Substitutions in an antibody Fv against an S24 family peptidase

The target, an S24 family peptidase from Gammaproteobacteria, possibly one domain of it: MLGTIEDKSPILVDVGITDFVDEGAYVFTWLQHLFVKRVQIHDAEHYLLVSDNKSFEPQKARMEDVHFQAKVLGAWNFRKL

The starting Fv, with heavy (H:) and light (L:) chains each numbered sequentially: VH: EVQLVESGGGLVQPGGSLRLSCAASGFTFSDYYMSWVRQAPGKGLEWVSVIKDSGSTYYADSVKGRFTISRHNSKNTLYLQMNSLRAEDTAVYYCARTTKYFAVWGQGTTVTVSS VL: DIVMTQSPSFLSASVGDRVTITCRASQGIYKSRFAWYQQKPGKAPKLLIYAASRLQSGVPSRFSGSGSGTEFTLTISSLQPEDFATYYCQQSGEDSSSTFGQGTKLEIK

Backbone model:
């Protein structure tokens, strides 16, 4: 299944960031699937992939299996005034 | 206990060949990238080669075309075939478990290339 | 093509001193691709700091790392006798190649 961009909200990404720079949300491929999740360093050899939906457990991923495409800078929701 | 143990070093003449081995234990070997890193006497560390879990390989320019890294996952063993050896290949050769960093190292095996 | 240059190449210090070692990269690199190693004579190197500032398991808290872009530092806040060693910086490329600095030898005064 392609892309799990949560809530289908528009997101602003920096496609110039193709590596882990700081904890935050990234667009990345892992195990041949595309994700948008928060990424943390777990240890010297693993990232921790964290869903905003707390009903999902964080996933430990080998650093070499995660291929960053962009860093998420923000997301927008429009509300009626 | 995670361990890496190198073997196969020795004295060899210029133009000769050696094959180094690295026996891995205490972890799922097939899940990791593996590298060779060498250190000439009195000198710093020099990365030599990496093999990915996929089998893809990359080499430092100084050894490309002469050295071949390989792995045998069912034997938990990493190899370095060194051909056309030169005096400047004289070094301690370490194997290392690899990501962006080298978190686990063997104790090294010594290769001396001398007439 | 990235050259890693450490300074100083040699450092003499006393137990209890605060020590800083600098590594400069020839072009900007991500913090996540930068590490520090310690090597004692006759021993294999040991990972100290990964991702520029994170301590490897088992490394004493007197060690710290910082920096970004082209300049990175390793600090030992209060030098202990077991800290006399050679220190190497390292960066890794996307192809999993690596480059090390030339090393900094830290000796007891």
């Amino acid at each position: 299944m392609l892309g799990t961009i949560e809530d289908k909200s528009p997101i602003l990404v920096d496609v110039g960031i193709t590596d882990f720079v700081d904890e935050g949300a990234y667009v990345f491929t892992w195990l041949q699937h595309l994700f948008v999740k928060r990424v943390q360093i777990h240890d010297a050899e693993h990232y921790l992939l964290v869903s905003d939906n707390k009903s999902f457990e964080p996933q430990k991923a080998r650093m070499e299996d995660v291929h960053f495409q962009a860093k998420v800078l923000g997301a927008w929701n429009f509300r009626k005034l | 206990e995670v361990q890496l143990v190198e073997s196969g070093g020795g004295l060899v003449q210029p133009g000769g060949s050696l094959r180094l081995s690295c026996a891995a234990s205490g972890f799922t070997f097939s899940d990791y990238y593996m590298s060779w890193v060498r250190q000439a006497p009195g000198k710093g560390l020099e990365w030599v080669s990496v093999i990915k879990d996929s089998g893809s390989t990359y080499y430092a320019d100084s050894v490309k075309g002469r050295f071949t890294i390989s792995r045998h996952n069912s034997k938990n063993t990493l190899y370095l075939q060194m051909n056309s050896l030169r005096a400047e290949d004289t070094a301690v050769y370490y194997c290392a478990r690899t990501t962006k960093y080298f978190a686990v190292w063997g104790q090294g095996t010594t290769v001396t290339v001398s007439s | 093509d990235i050259v890693m240059t450490q300074s100083p190449s040699f450092l003499s210090a006393s137990v209890g001193d605060r020590v800083t070692i600098t590594c400069r990269a020839s072009q900007g690199i991500y913090k996540s691709r930068f590490a520090w190693y310690q090597q004692k004579p006759g021993k294999a190197p040991k990972l100290l700091i990964y991702a520029a500032s994170r301590l490897q398991s088992g490394v004493p808290s007197r060690f710290s790392g910082s920096g970004s872009g082209t300049e990175f530092t390793l600090t030992i806040s209060s030098l202990q006798p077991e800290d006399f060693a050679t220190y190497y910086c390292q960066q890794s490329g996307e192809d999993s190649s690596s480059t090390f600095g030339q090393g900094t030898k830290l000796e007891i005064k």

All structures and effects come from comparing computed models of the complex, and none is measured.

1. Problem: What do H:Y33F/K100Y in CDR-H1 and H3 and L:Y30S/S32I in CDR-L1 do to the starting design, the first parent? Solution: Predicted affinity is about unchanged, so the parent stays. H:F33 still packs against target E64, while H:Y100 keeps M63 but loses the salt bridge to D19. L:S30 gives up packing on D19 and V21 for a hydrogen bond to the F20 backbone, which position 32 loses as isoleucine reaches I41. Gains and losses may cancel.

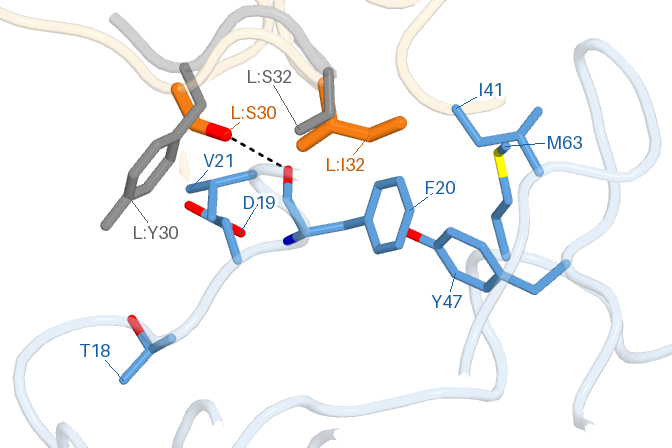
L:Y30S/S32I near target D19, F20, V21 and I41, with old side chains gray, new ones orange and target residues blue. These views use one predicted model apiece and draw its polar contacts as dashes; the description keeps to bonds found in a majority of the models.

2. Problem: How does the CDR-L1 mutant L:Y30D/S32Y/R33T fare? Solution: It ranks far lower and is dropped. No reliable pose emerges, so its contacts are unknown. Losing the L:R33 salt bridge to target D19 while placing an aspartate nearby plausibly contributes.

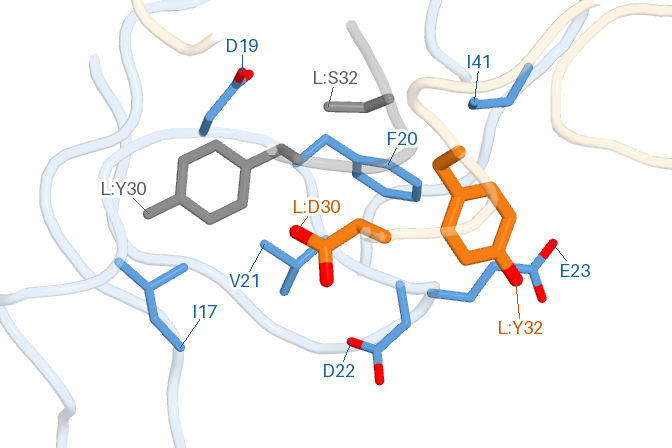
L:S32Y/Y30D with target D19, F20, V21 and I41.

3. Problem: What follows from H:A103T in CDR-H3? Solution: It is predicted to improve binding and becomes the parent. Alanine only rests against target E45, whereas threonine adds a hydrogen bond, its hydroxyl a natural partner for a carboxylate. That bond probably explains the gain, although H:K100 also trades M63 packing for a hydrogen bond to target Y47.

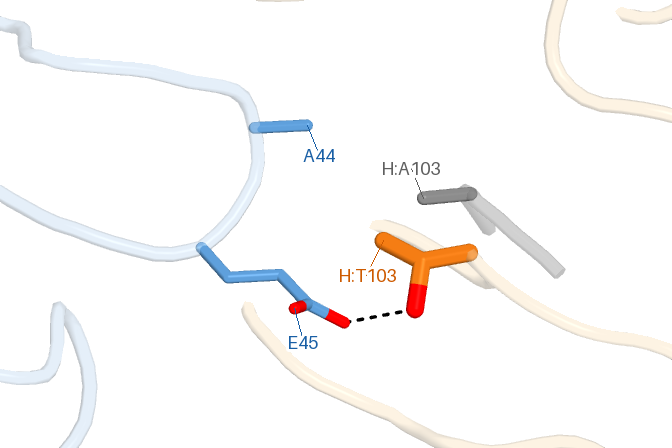
H:A103T beside target A44 and E45.

4. Problem: What happens with H:Y33R/Y101N in CDR-H1 and H3, plus L:Y30T/Y50L in CDR-L1 and the framework? Solution: Predicted affinity is lower, and the parent stays. H:R33 gains a salt bridge to target E64, but H:N101 loses the tyrosine's packing on A44 and M63. L:T30 retains only V21, giving up D19 and backbone bonds to G16 and T18, and L:L50 keeps A44 without D43. Losing three aromatic surfaces may outweigh the new charge pair.

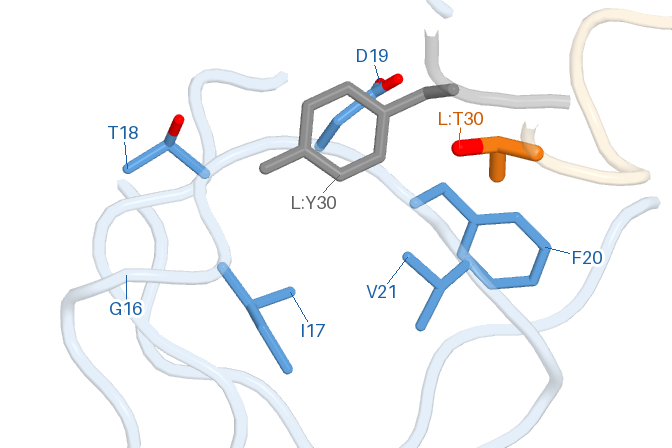
L:Y30T alongside target residues G16 to V21.

5. Problem: How does L:S32K in CDR-L1 compare with the parent? Solution: It ranks lower and is set aside. Lysine turns serine's hydrogen bond with target D19 into a salt bridge, keeps the F20 contacts and adds V21. Those contacts do not explain the decline, though H:K100 loses its bond to target Y47, suggesting a disturbance nearby.

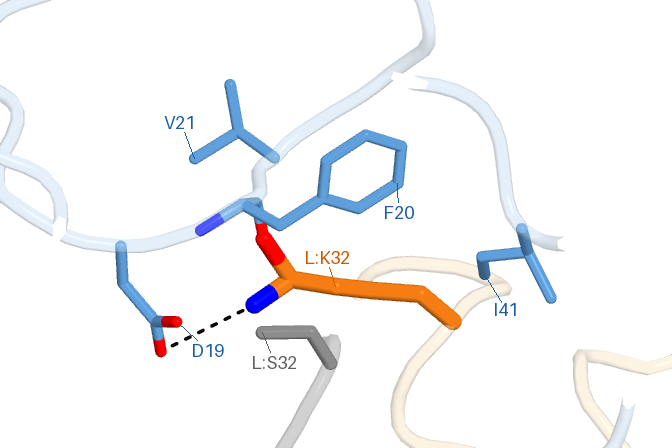
L:S32K with target D19, F20, V21 and I41.

6. Problem: What is the effect of H:Y32W/D53Y/T99V/T103D, spanning all three heavy CDRs? Solution: The mutant is predicted to impair binding severely and is discarded. Its placement is too uncertain to read contacts. H:Y32 only grazes the target in the parent, but the other substitutions remove the side chains bonding to target R62, the A44 backbone and E45. H:D103 could also repel E45.

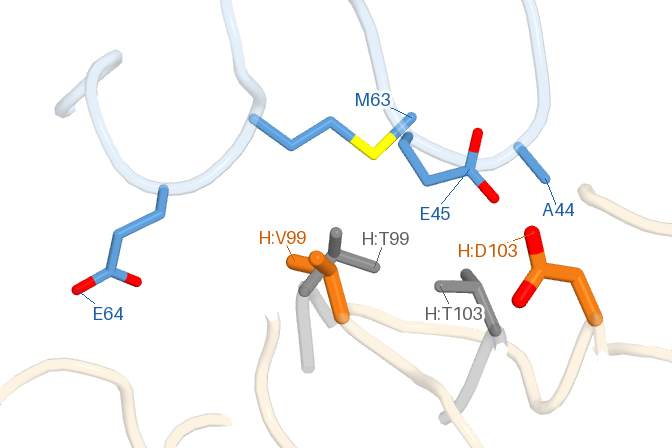
H:T99V/T103D near target A44, E45, M63 and E64.

7. Problem: What does L:E94L in CDR-L3 do? Solution: The ranking is essentially level, so the parent is retained. Glutamate just brushes target T18 and leucine just brushes D19, so this position probably contributes little here.

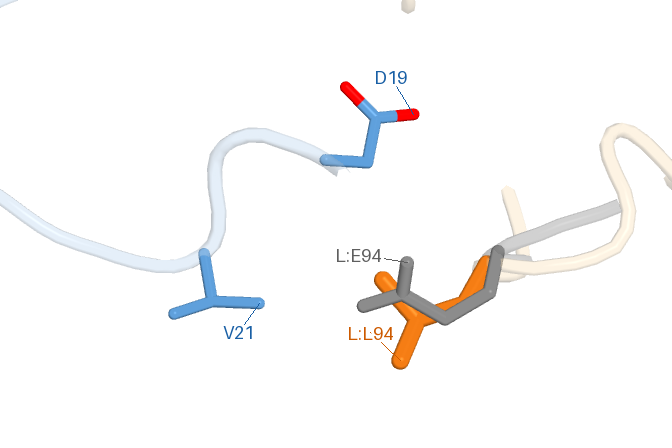
L:E94L near target D19 and V21, with the old binder laid onto the new pose.

8. Problem: What comes of H:Y33W in CDR-H1 with L:Y30N/S32A in CDR-L1? Solution: Predicted affinity is much higher, making this the parent. H:W33 offers target E64 a broader ring. L:N30 gives up backbone bonds to G16 and T18, keeps V21, and takes over serine 32's hydrogen bonds to D19 and the F20 backbone, a task suited to an amide. L:A32 simply packs against F20. Elsewhere, H:D31, H:K100 and L:E94 gain packing on R62, M63 and D19, respectively. No single substitution can be credited.

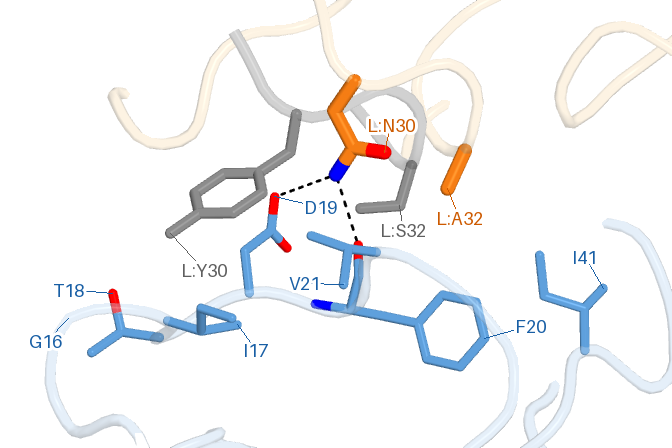
L:Y30N/S32A with target residues G16 to V21 and I41.

9. Problem: How does H:Y101M in CDR-H3 fare with L:A32I/R54V in CDR-L1 and L2? Solution: It ranks far lower, leaving the parent in place. H:M101 keeps target A44 but loses M63. L:V54 loses arginine's packing on I41 and its backbone bonds to I41 and H42. L:I32 adds I41 to its F20 contact, but the H:K100 bond to Y47 disappears. The losses at H:101 and L:54 are plausible causes.

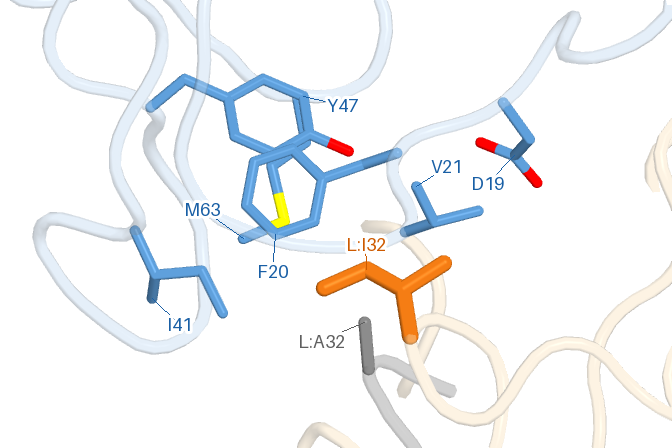
L:A32I with target D19, F20, V21 and I41.

10. Problem: What results from H:D53H in CDR-H2 and L:R54Y/E94R in CDR-L2 and L3? Solution: Predicted binding hardly moves, and the parent stays. H:H53 removes a negative charge near target D65 and packs against E64. L:Y54 holds on to I41 without the backbone bonds. L:R94 keeps the T18 hydrogen bond and D19 packing while removing another like-charge pairing. Reduced repulsion may offset the lost bonds.

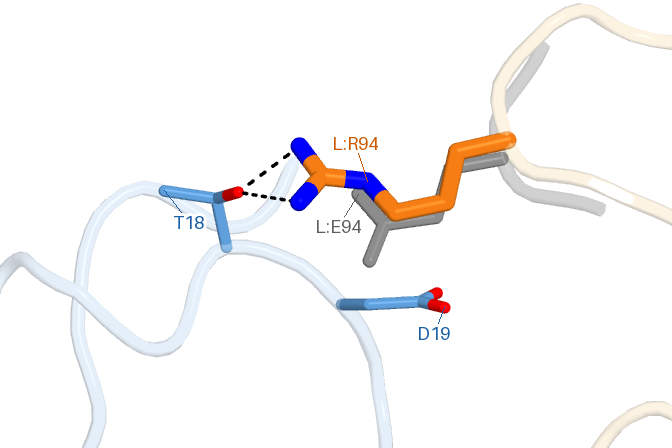
L:E94R beside target T18 and D19.

11. Problem: What about H:T98G/T99S in CDR-H3 with L:E94L/S97T in CDR-L3? Solution: The mutant ranks higher and becomes the parent. H:S99 packs against target E64, giving up threonine's E45 contact and A44 backbone bond. L:L94 loses the T18 bond but stays against D19 without a repelling charge. Neither H:98 nor L:97 makes steady contact before or after. The contacts leave the gain unexplained, especially as L:E94L alone was neutral in an earlier parent, though glycine might let CDR-H3 settle differently.

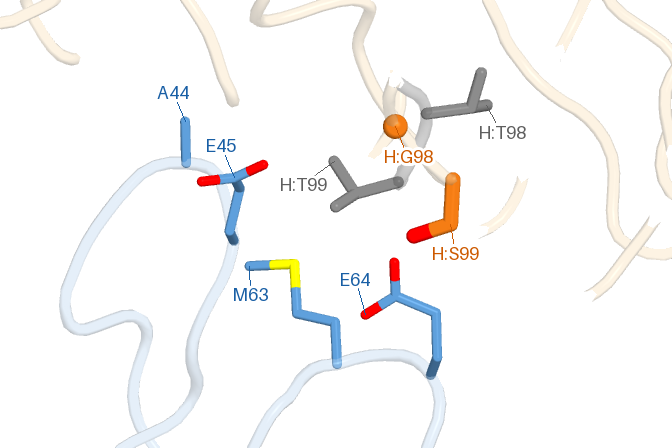
H:T99S/T98G near target A44, E45, M63 and E64.

12. Problem: What do H:S99Q/T103I in CDR-H3 and L:A32G/R54S in CDR-L1 and L2 do? Solution: Predicted affinity is far lower, so none is kept. H:Q99 loses target E64, and H:I103 packs against A44 and E45 but has no hydroxyl to bond with E45. L:G32 and L:S54 only skim F20 and I41, respectively. A new salt bridge from L:K31 to target D22 apparently cannot compensate.

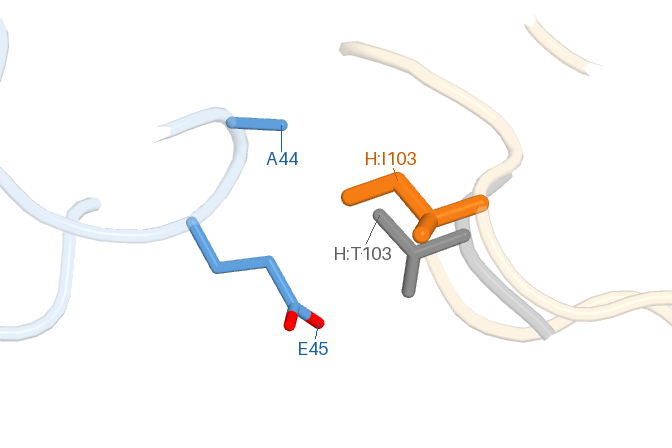
H:T103I beside target A44 and E45.

13. Problem: What does H:Y101I in CDR-H3 do alone? Solution: It is predicted to impair binding sharply and is dropped. Tyrosine spans target A44 and M63, while isoleucine scarcely reaches A44. H:D31, H:K100 and L:N30 also lose contacts with R62, Y47 and V21, respectively. The ring seems to seat the wider interface, consistent with the asparagine and methionine mutants.

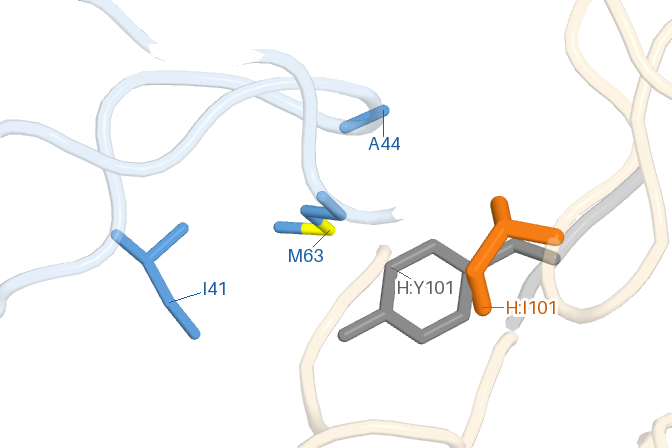
H:Y101I with target I41, A44 and M63.

14. Problem: How do H:D53E/T103S in CDR-H2 and H3 and L:Q56E in CDR-L2 compare? Solution: The mutant ranks lower, and the parent stands. H:E53 loses aspartate's salt bridge to target R62, while H:S103 preserves the E45 contacts. L:56 remains marginal to A44 but now carries a negative charge toward an acidic surface. The lost bridge or added charge may be responsible.

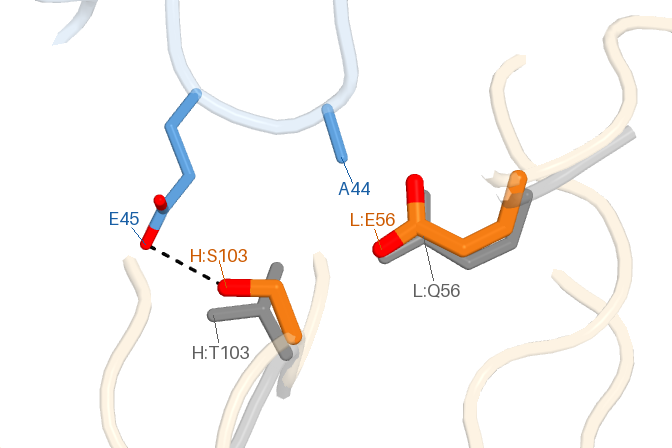
H:T103S and L:Q56E near target A44 and E45.

15. Problem: What is the effect of L:R33K in CDR-L1? Solution: Predicted affinity is lower, so arginine stays. Lysine keeps the packing and salt bridge with target D19, but L:N30 loses its hydrogen bond there. Arginine's broad guanidinium group may hold D19 where both residues can reach it.

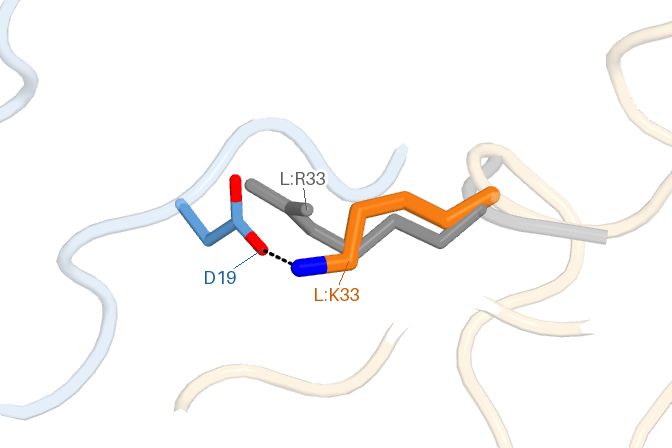
L:R33K beside target D19.

The best design overall is mutant 11, carrying H:Y33W/T98G/T99S/A103T and L:Y30N/S32A/E94L/S97T. It ranks far higher than the start and has a confidently modelled interface.

Its sequence: VH: EVQLVESGGGLVQPGGSLRLSCAASGFTFSDYWMSWVRQAPGKGLEWVSVIKDSGSTYYADSVKGRFTISRHNSKNTLYLQMNSLRAEDTAVYYCARGSKYFTVWGQGTTVTVSS VL: DIVMTQSPSFLSASVGDRVTITCRASQGINKARFAWYQQKPGKAPKLLIYAASRLQSGVPSRFSGSGSGTEFTLTISSLQPEDFATYYCQQSGLDSTSTFGQGTKLEIK

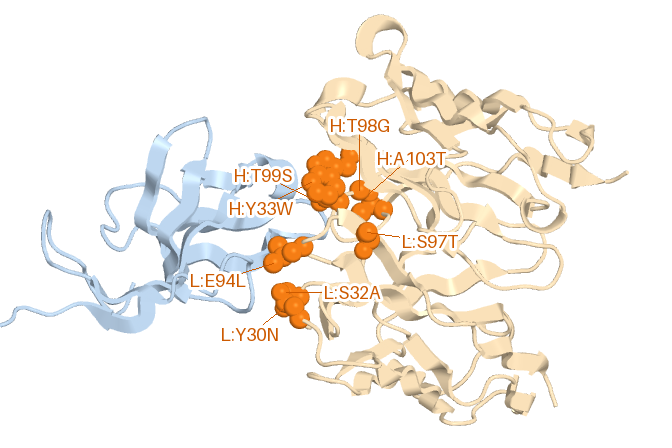
The final complex, with the target pale blue, the binder pale orange and side chains that differ from the start as orange spheres.

The predictions favor a binder that combines aromatic packing with well-placed polar partners for the target's acidic residues. Single substitutions give the clearest support: tyrosine at H:101 across target A44 and M63, threonine at H:103 bonding to E45, and arginine at L:33 pairing with D19. Combined substitutions support tryptophan at H:33 against E64, asparagine at L:30 bonding to D19 and the F20 backbone, and alanine at L:32 against F20.

The best model also pairs H:R97 with E45, H:D53 with R62 and H:K100 with Y47, and places L:Y50 against D43 and A44. L:54 appears to need a large side chain that reaches I41, while L:94 tolerates varied chemistry. The predictions argue against smaller nonaromatic residues at H:101, lysine at L:32 or L:33 and, less certainly, new acidic groups near D19 or E45. An added salt bridge does not by itself ensure higher predicted affinity.